Mutating an antibody against ribosomal silencing factor RsfS

Our target is RsfS from a Clostridiales bacterium, a protein that keeps the ribosomal subunits from joining.

The target sequence is: MNEAISRGYNDNEQYAKLPSLSGTSPQELAEALRDILDQKKGRDIRVLFVADKTPIADYFVLCTGTSTTQIKGLTDELEYRTGLRGLPPLVIEGRGNGSWVLLDFGSVIVHIFSQQAREFYNLDKLYGPAEAENITETDTKAEETK

We start from an antibody Fv with a heavy chain (HC) and a light chain (LC): VH: QVQLQQSGPGLVKPSGTLSLTCAVSGASITDIHEWSWVRQSPGRGLEWIGGIMIGGITNYSPSLKSRVTMSVDQPKNQFSLHLTSVTAADTAVYYCARVDDYALYWGQGTLVTVSS VL: DIQLTQSPSSLSVSVGDRVTITCRASQAISKFLAWYQQKPGKAPKLLLYAVSTLESGVPSRFSGSGSGTDFTLTISSLQPEDFATYYCQHGGLETFFGGGTKVEIK

The site spans strands carrying E93, W100, L102 and D104, loops carrying T54, P55, I56 and N97, and a helical region carrying F120, Y121, L126 and Y127. Antibody residues are always marked HC or LC and numbered sequentially along each chain, not by an antibody scheme; unmarked residues are the target's. Every structure and outcome here is a computational prediction, and none comes from an assay. Each candidate is built on the running best and compared with it.

1. We begin with LC L93R, in CDR-L3. The leucine rests against the target's E93, W100 and L102, and its backbone hydrogen-bonds to E93. Predicted affinity falls sharply, and we keep the starting design. The model cannot place this candidate reliably. Perhaps, in this setting, a long charged side chain cannot replace the leucine's nonpolar packing.

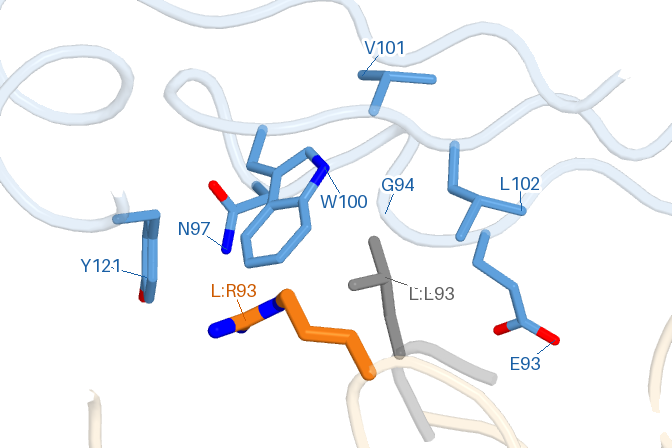
LC L93R near the target's E93, W100 and L102, with the old side chain gray, the new one orange and target residues blue. Each close-up shows one of several predicted models, with close polar atoms joined by dashes; the text goes by what most predictions agree on, which may be fewer bonds.

2. This candidate combines HC D100H, LC S30N and LC L93F. HC D100 has no stable contact, LC S30 lies against D104, and LC L93 meets E93, W100 and L102. The combination is less likely to bind, by the model, and is dropped. With no dependable structure, we cannot say which mutation is responsible.

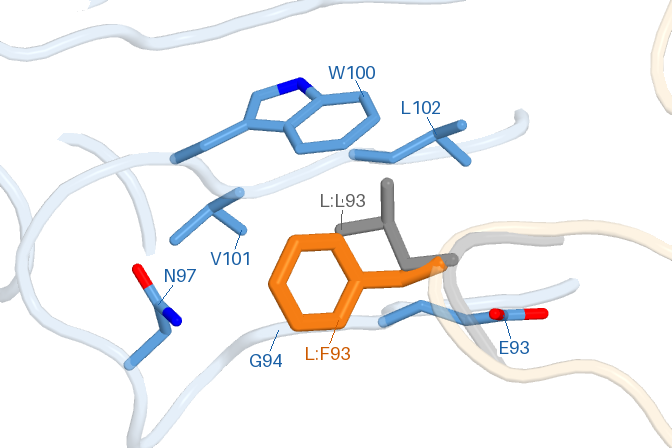
LC L93F beside the target's E93, W100 and L102.

3. Next come HC M53D, HC G55F and HC D100N. The methionine leans on W100 and Y121, the glycine grazes F120, and the aspartate makes no lasting contact. The set is predicted to be highly damaging, so the starting design stays. No trustworthy pose emerges. Putting a carboxylate against aromatic rings could be costly, as could replacing a loop glycine, but neither is tested alone.

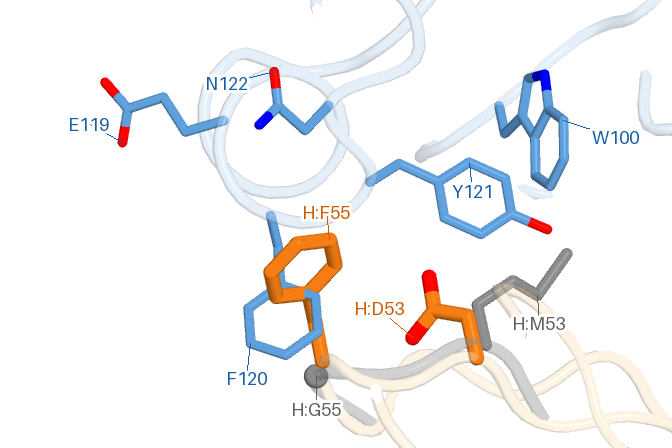
HC M53D and HC G55F, overlaid on the earlier pose, near the target's W100, F120 and Y121.

4. Now we pair HC G55I with LC L93W, replacing the glycine that skims F120 and the leucine on E93, W100 and L102. Predicted affinity is much lower, and neither is kept. The binding geometry is uncertain. Both mutations add bulk, so crowding is a plausible cause at either position.

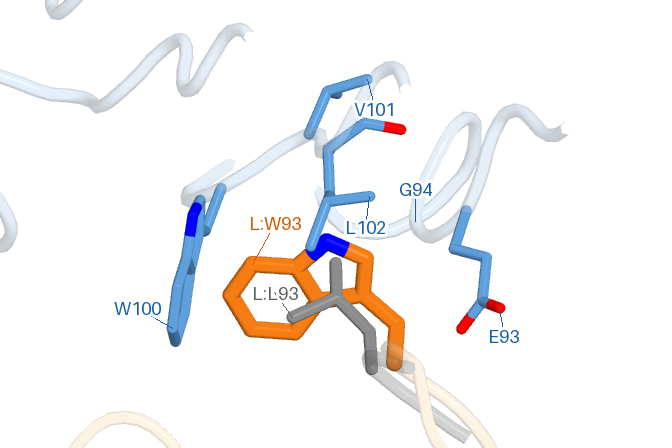
LC L93W, overlaid on the earlier pose, near the target's E93, W100 and L102.

5. LC E94Q removes a charge from a CDR-L3 residue with no consistent target contact. It is predicted to be tolerated, with essentially no change, and the running best stands. The glutamine also stays clear of the target, which probably explains the indifference. Elsewhere, HC H33 gains a hydrogen bond to the Y121 backbone, without evident benefit.

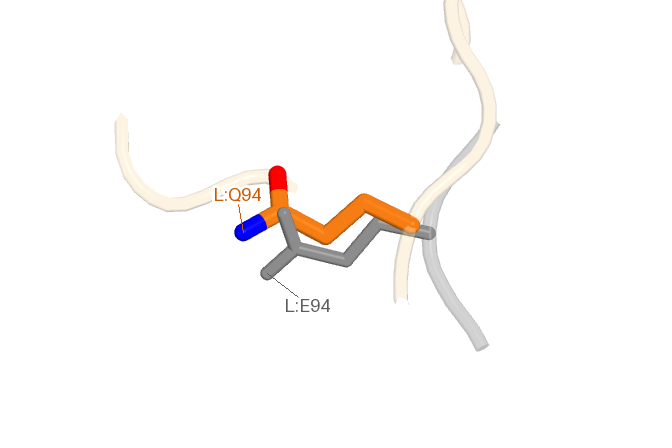
LC E94Q, with the old binder overlaid on the new pose and no target residue near enough to draw.

6. This candidate carries LC G92T and LC L93F. The glycine only brushes E93, while the leucine has its backbone bond to E93 and its packing on E93, W100 and L102. Predicted affinity rises, and the pair becomes the running best. The antibody shifts on the target: LC T92 hydrogen-bonds to E93, and LC F93 settles against W100 and Y121. The LC S30 backbone also bonds to E93, while HC I57 leaves A117. The two new residues seem to divide the leucine's work, though we cannot credit either alone.

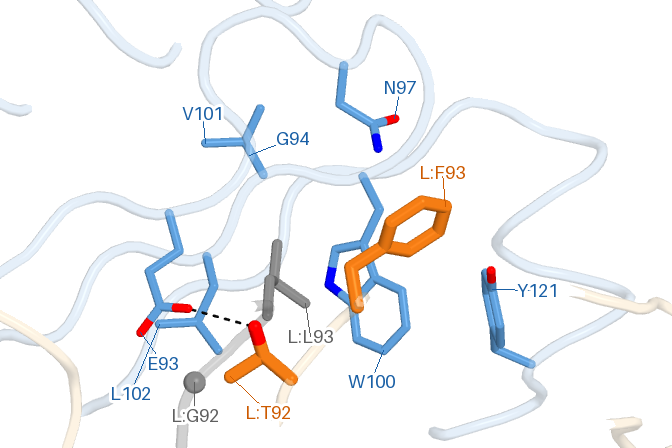
LC G92T and LC L93F near the target's E93, W100, L102 and Y121.

7. We now try HC H33N, HC I54Y and LC L33F. In the current pose, HC H33 and LC L33 have no persistent target contact, and HC I54 just reaches F120. The trio is expected to enhance affinity, and all three are carried forward. HC N33 hydrogen-bonds to the Y121 backbone and lies against L126, HC Y54 grazes K125, and LC F33 stays off the target. HC N59 also comes to rest on F120. A small amide suits an exposed backbone group, making the asparagine an appealing explanation, but it is not isolated.

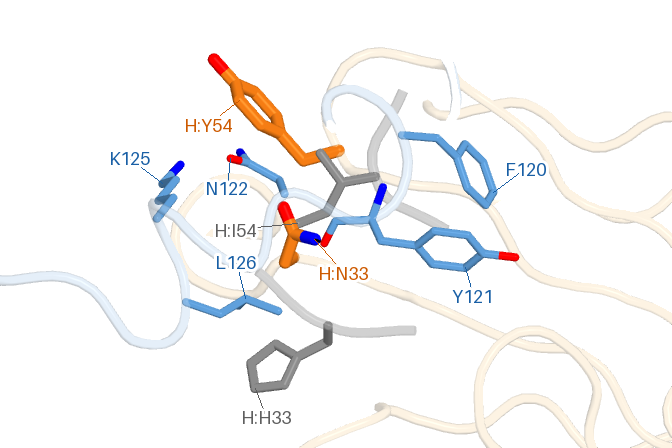
HC H33N and HC I54Y by the target's F120, Y121, K125 and L126.

8. The next mutations are HC N33D, LC K31E and LC F93Y. HC N33 bonds to the Y121 backbone and touches L126, LC K31 holds I56 through packing and a backbone bond, and LC F93 sits on W100 and Y121. This candidate is far less likely to bind, by the model, and is set aside. Its placement is unresolved. Two new carboxylates may be unwelcome at a site containing E93 and D104, and both replace hydrogen-bond donors; the tyrosine's share is unknown.

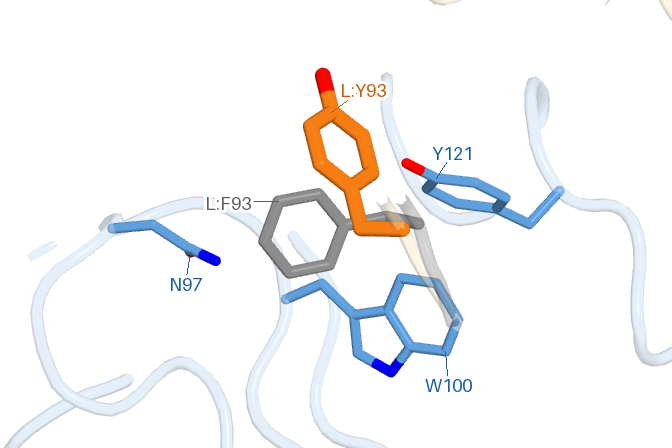
LC F93Y, overlaid on the earlier pose, near the target's N97, W100 and Y121.

9. Here the only mutation is LC F93R, replacing the ring that lies on W100 and Y121. Predicted affinity is much higher, and we have a new running best. The arginine keeps both neighbors, reaches N97 and hydrogen-bonds to the W100 backbone, while HC M53 loses touch with Y121. Its flat, charged tip can lie against aromatic rings and donate hydrogen bonds, which probably explains the gain. Recall that the same residue was predicted to be very damaging in candidate 1. The intervening mutations, perhaps through LC T92 and the shifted pose, appear to have made a place for it.

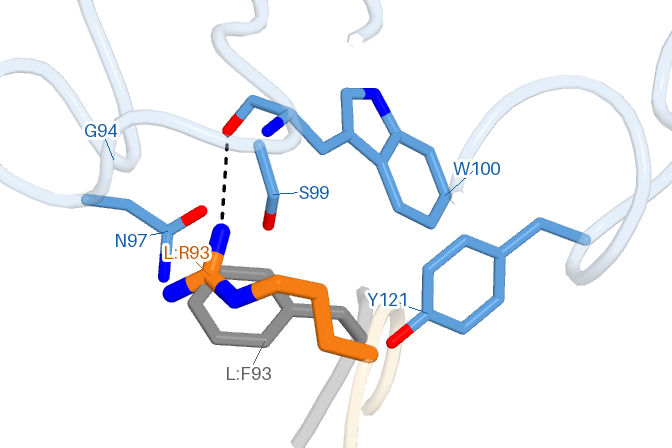
LC F93R among the target's N97, W100 and Y121.

10. LC T92I replaces a threonine that hydrogen-bonds to E93 and rests on W100. The mutation is predicted to be advantageous, and joins the running best. Isoleucine gives up the hydrogen bond but nestles against E93, W100 and L102. It keeps threonine's branched shape, and covering this largely nonpolar patch seems worth more than the hydroxyl.

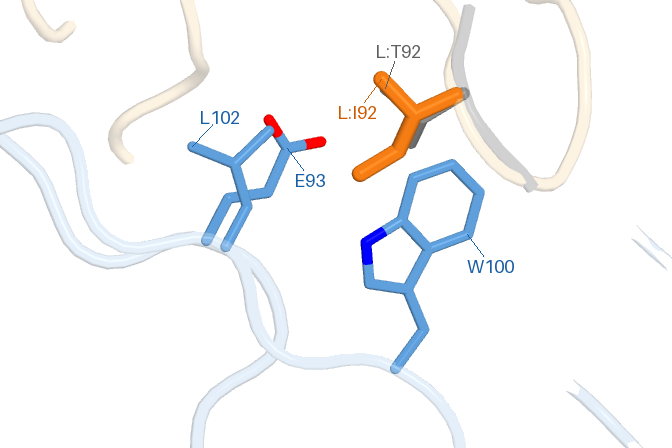
LC T92I against the target's E93, W100 and L102.

11. We turn to LC I29H with LC A50Y. The isoleucine lies along E93, and the alanine sits against P55 and I56. Together they are expected to reduce affinity greatly, and both are discarded. The model settles on no convincing arrangement. Tyrosine may be too large for the alanine's space, or histidine may be a poor substitute for aliphatic packing.

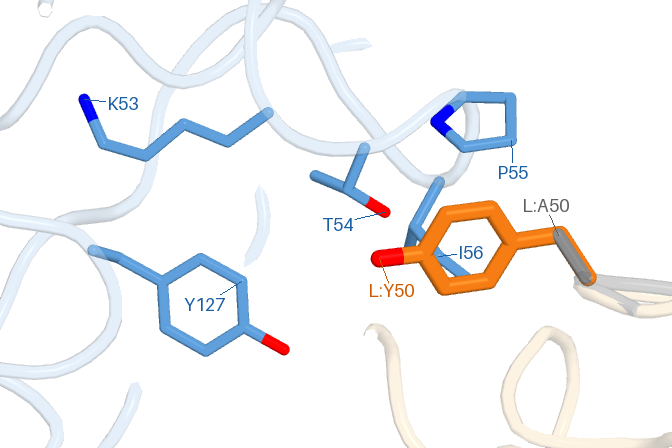
LC A50Y, overlaid on the earlier pose, near the target's T54, P55 and I56.

12. LC I29T changes that same isoleucine on E93, this time alone. Predicted affinity drops steeply, so the isoleucine stays. Threonine makes only glancing contact with V91 and E93, and HC D101 no longer packs against T54. A full-sized hydrophobic residue may both meet the target and support CDR-L1. Losing it could also account for candidate 11, which leaves the tyrosine there unjudged.

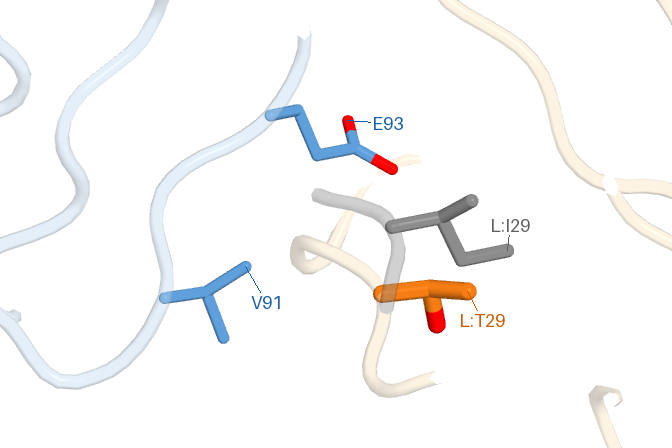
LC I29T near the target's V91 and E93.

13. HC I57V shortens a CDR-H2 residue that now rests on F120. Predicted affinity is about the same, and the running best is unchanged. Valine still reaches F120, so the extra carbon apparently adds little.

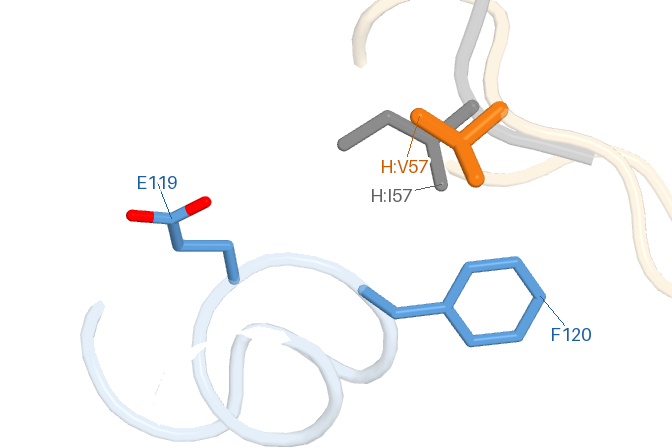
HC I57V beside the target's E119 and F120.

14. This candidate has LC Y49T and LC A50V. The framework tyrosine touches P55, and the alanine touches P55 and I56. The pair is predicted to be tolerated but brings no clear gain, so it is not adopted. Threonine loses the contact, valine keeps both of the alanine's partners, and LC I92 slips off L102. Either the tyrosine contributes little or the larger valine makes up for it.

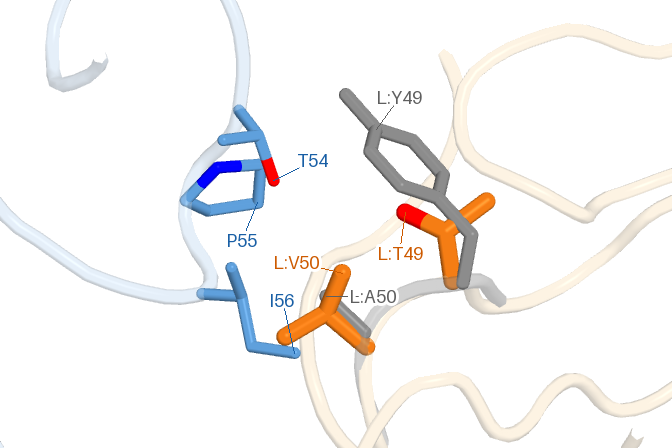
LC Y49T and LC A50V near the target's T54, P55 and I56.

15. HC Y102W enlarges a CDR-H3 residue that lies against Y127. Predicted affinity is lower, and we keep the tyrosine. Tryptophan reaches W100 and L123 as well as Y127, while HC M53 gains F120 and LC F32 gains I109. However, LC S30 loses L102 and LC A50 loses I56. The larger ring may disturb the light chain's fit, though the contacts alone do not explain the decline.

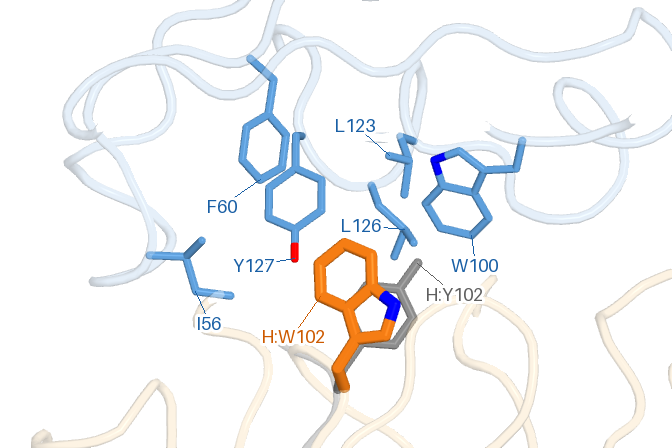
HC Y102W among the target's W100, L123 and Y127.

The best design overall is candidate 10, with much higher predicted affinity than the start and a confidently modelled interface. It carries HC H33N, HC I54Y, LC L33F, LC G92I and LC L93R.

Its sequence is: VH: QVQLQQSGPGLVKPSGTLSLTCAVSGASITDINEWSWVRQSPGRGLEWIGGIMYGGITNYSPSLKSRVTMSVDQPKNQFSLHLTSVTAADTAVYYCARVDDYALYWGQGTLVTVSS VL: DIQLTQSPSSLSVSVGDRVTITCRASQAISKFFAWYQQKPGKAPKLLLYAVSTLESGVPSRFSGSGSGTDFTLTISSLQPEDFATYYCQHGIRETFFGGGTKVEIK

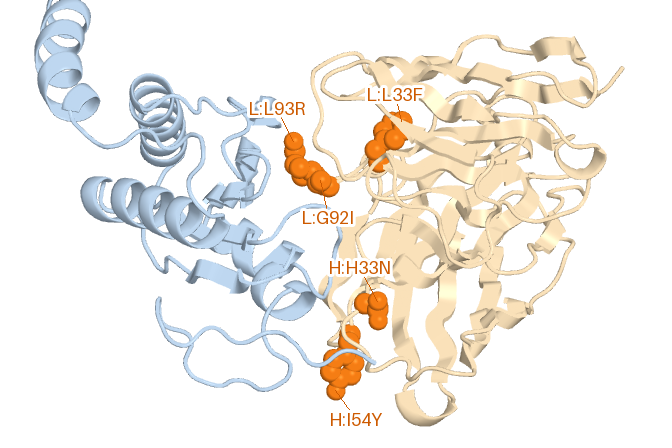
The final complex, with the target pale blue, the antibody pale orange and side chains that differ from the start as orange spheres.

So what does this target want? The predictions favor a branched hydrophobic residue at LC 92, covering E93, W100 and L102, and arginine at LC 93, against N97, W100 and Y121. The arginine depends on its surroundings, and is unfavorable in the starting antibody. The predictions also favor isoleucine at LC 29, beside E93, which takes hydrogen bonds from LC S30 and LC H90.

Around this core, the final model has LC K31 bonding to the I56 backbone and forming a salt bridge with D104, and LC F32 covering I56 and L102. HC D101 hydrogen-bonds to T54 and Y127, HC Y102 rests on Y127, and HC I32 and HC M53 meet L126. The three mutations from candidate 7 are supported only as a group, and none makes a steady contact in the final model. There is latitude at HC 57, at LC 49 and 50 together and, in the starting antibody, at LC 94.

The predictions argue against threonine at LC 29 and tryptophan at HC 102. More tentatively, since these come only in combinations, they discourage acidic residues at LC 31, HC 33 and HC 53, and bulk at HC 55.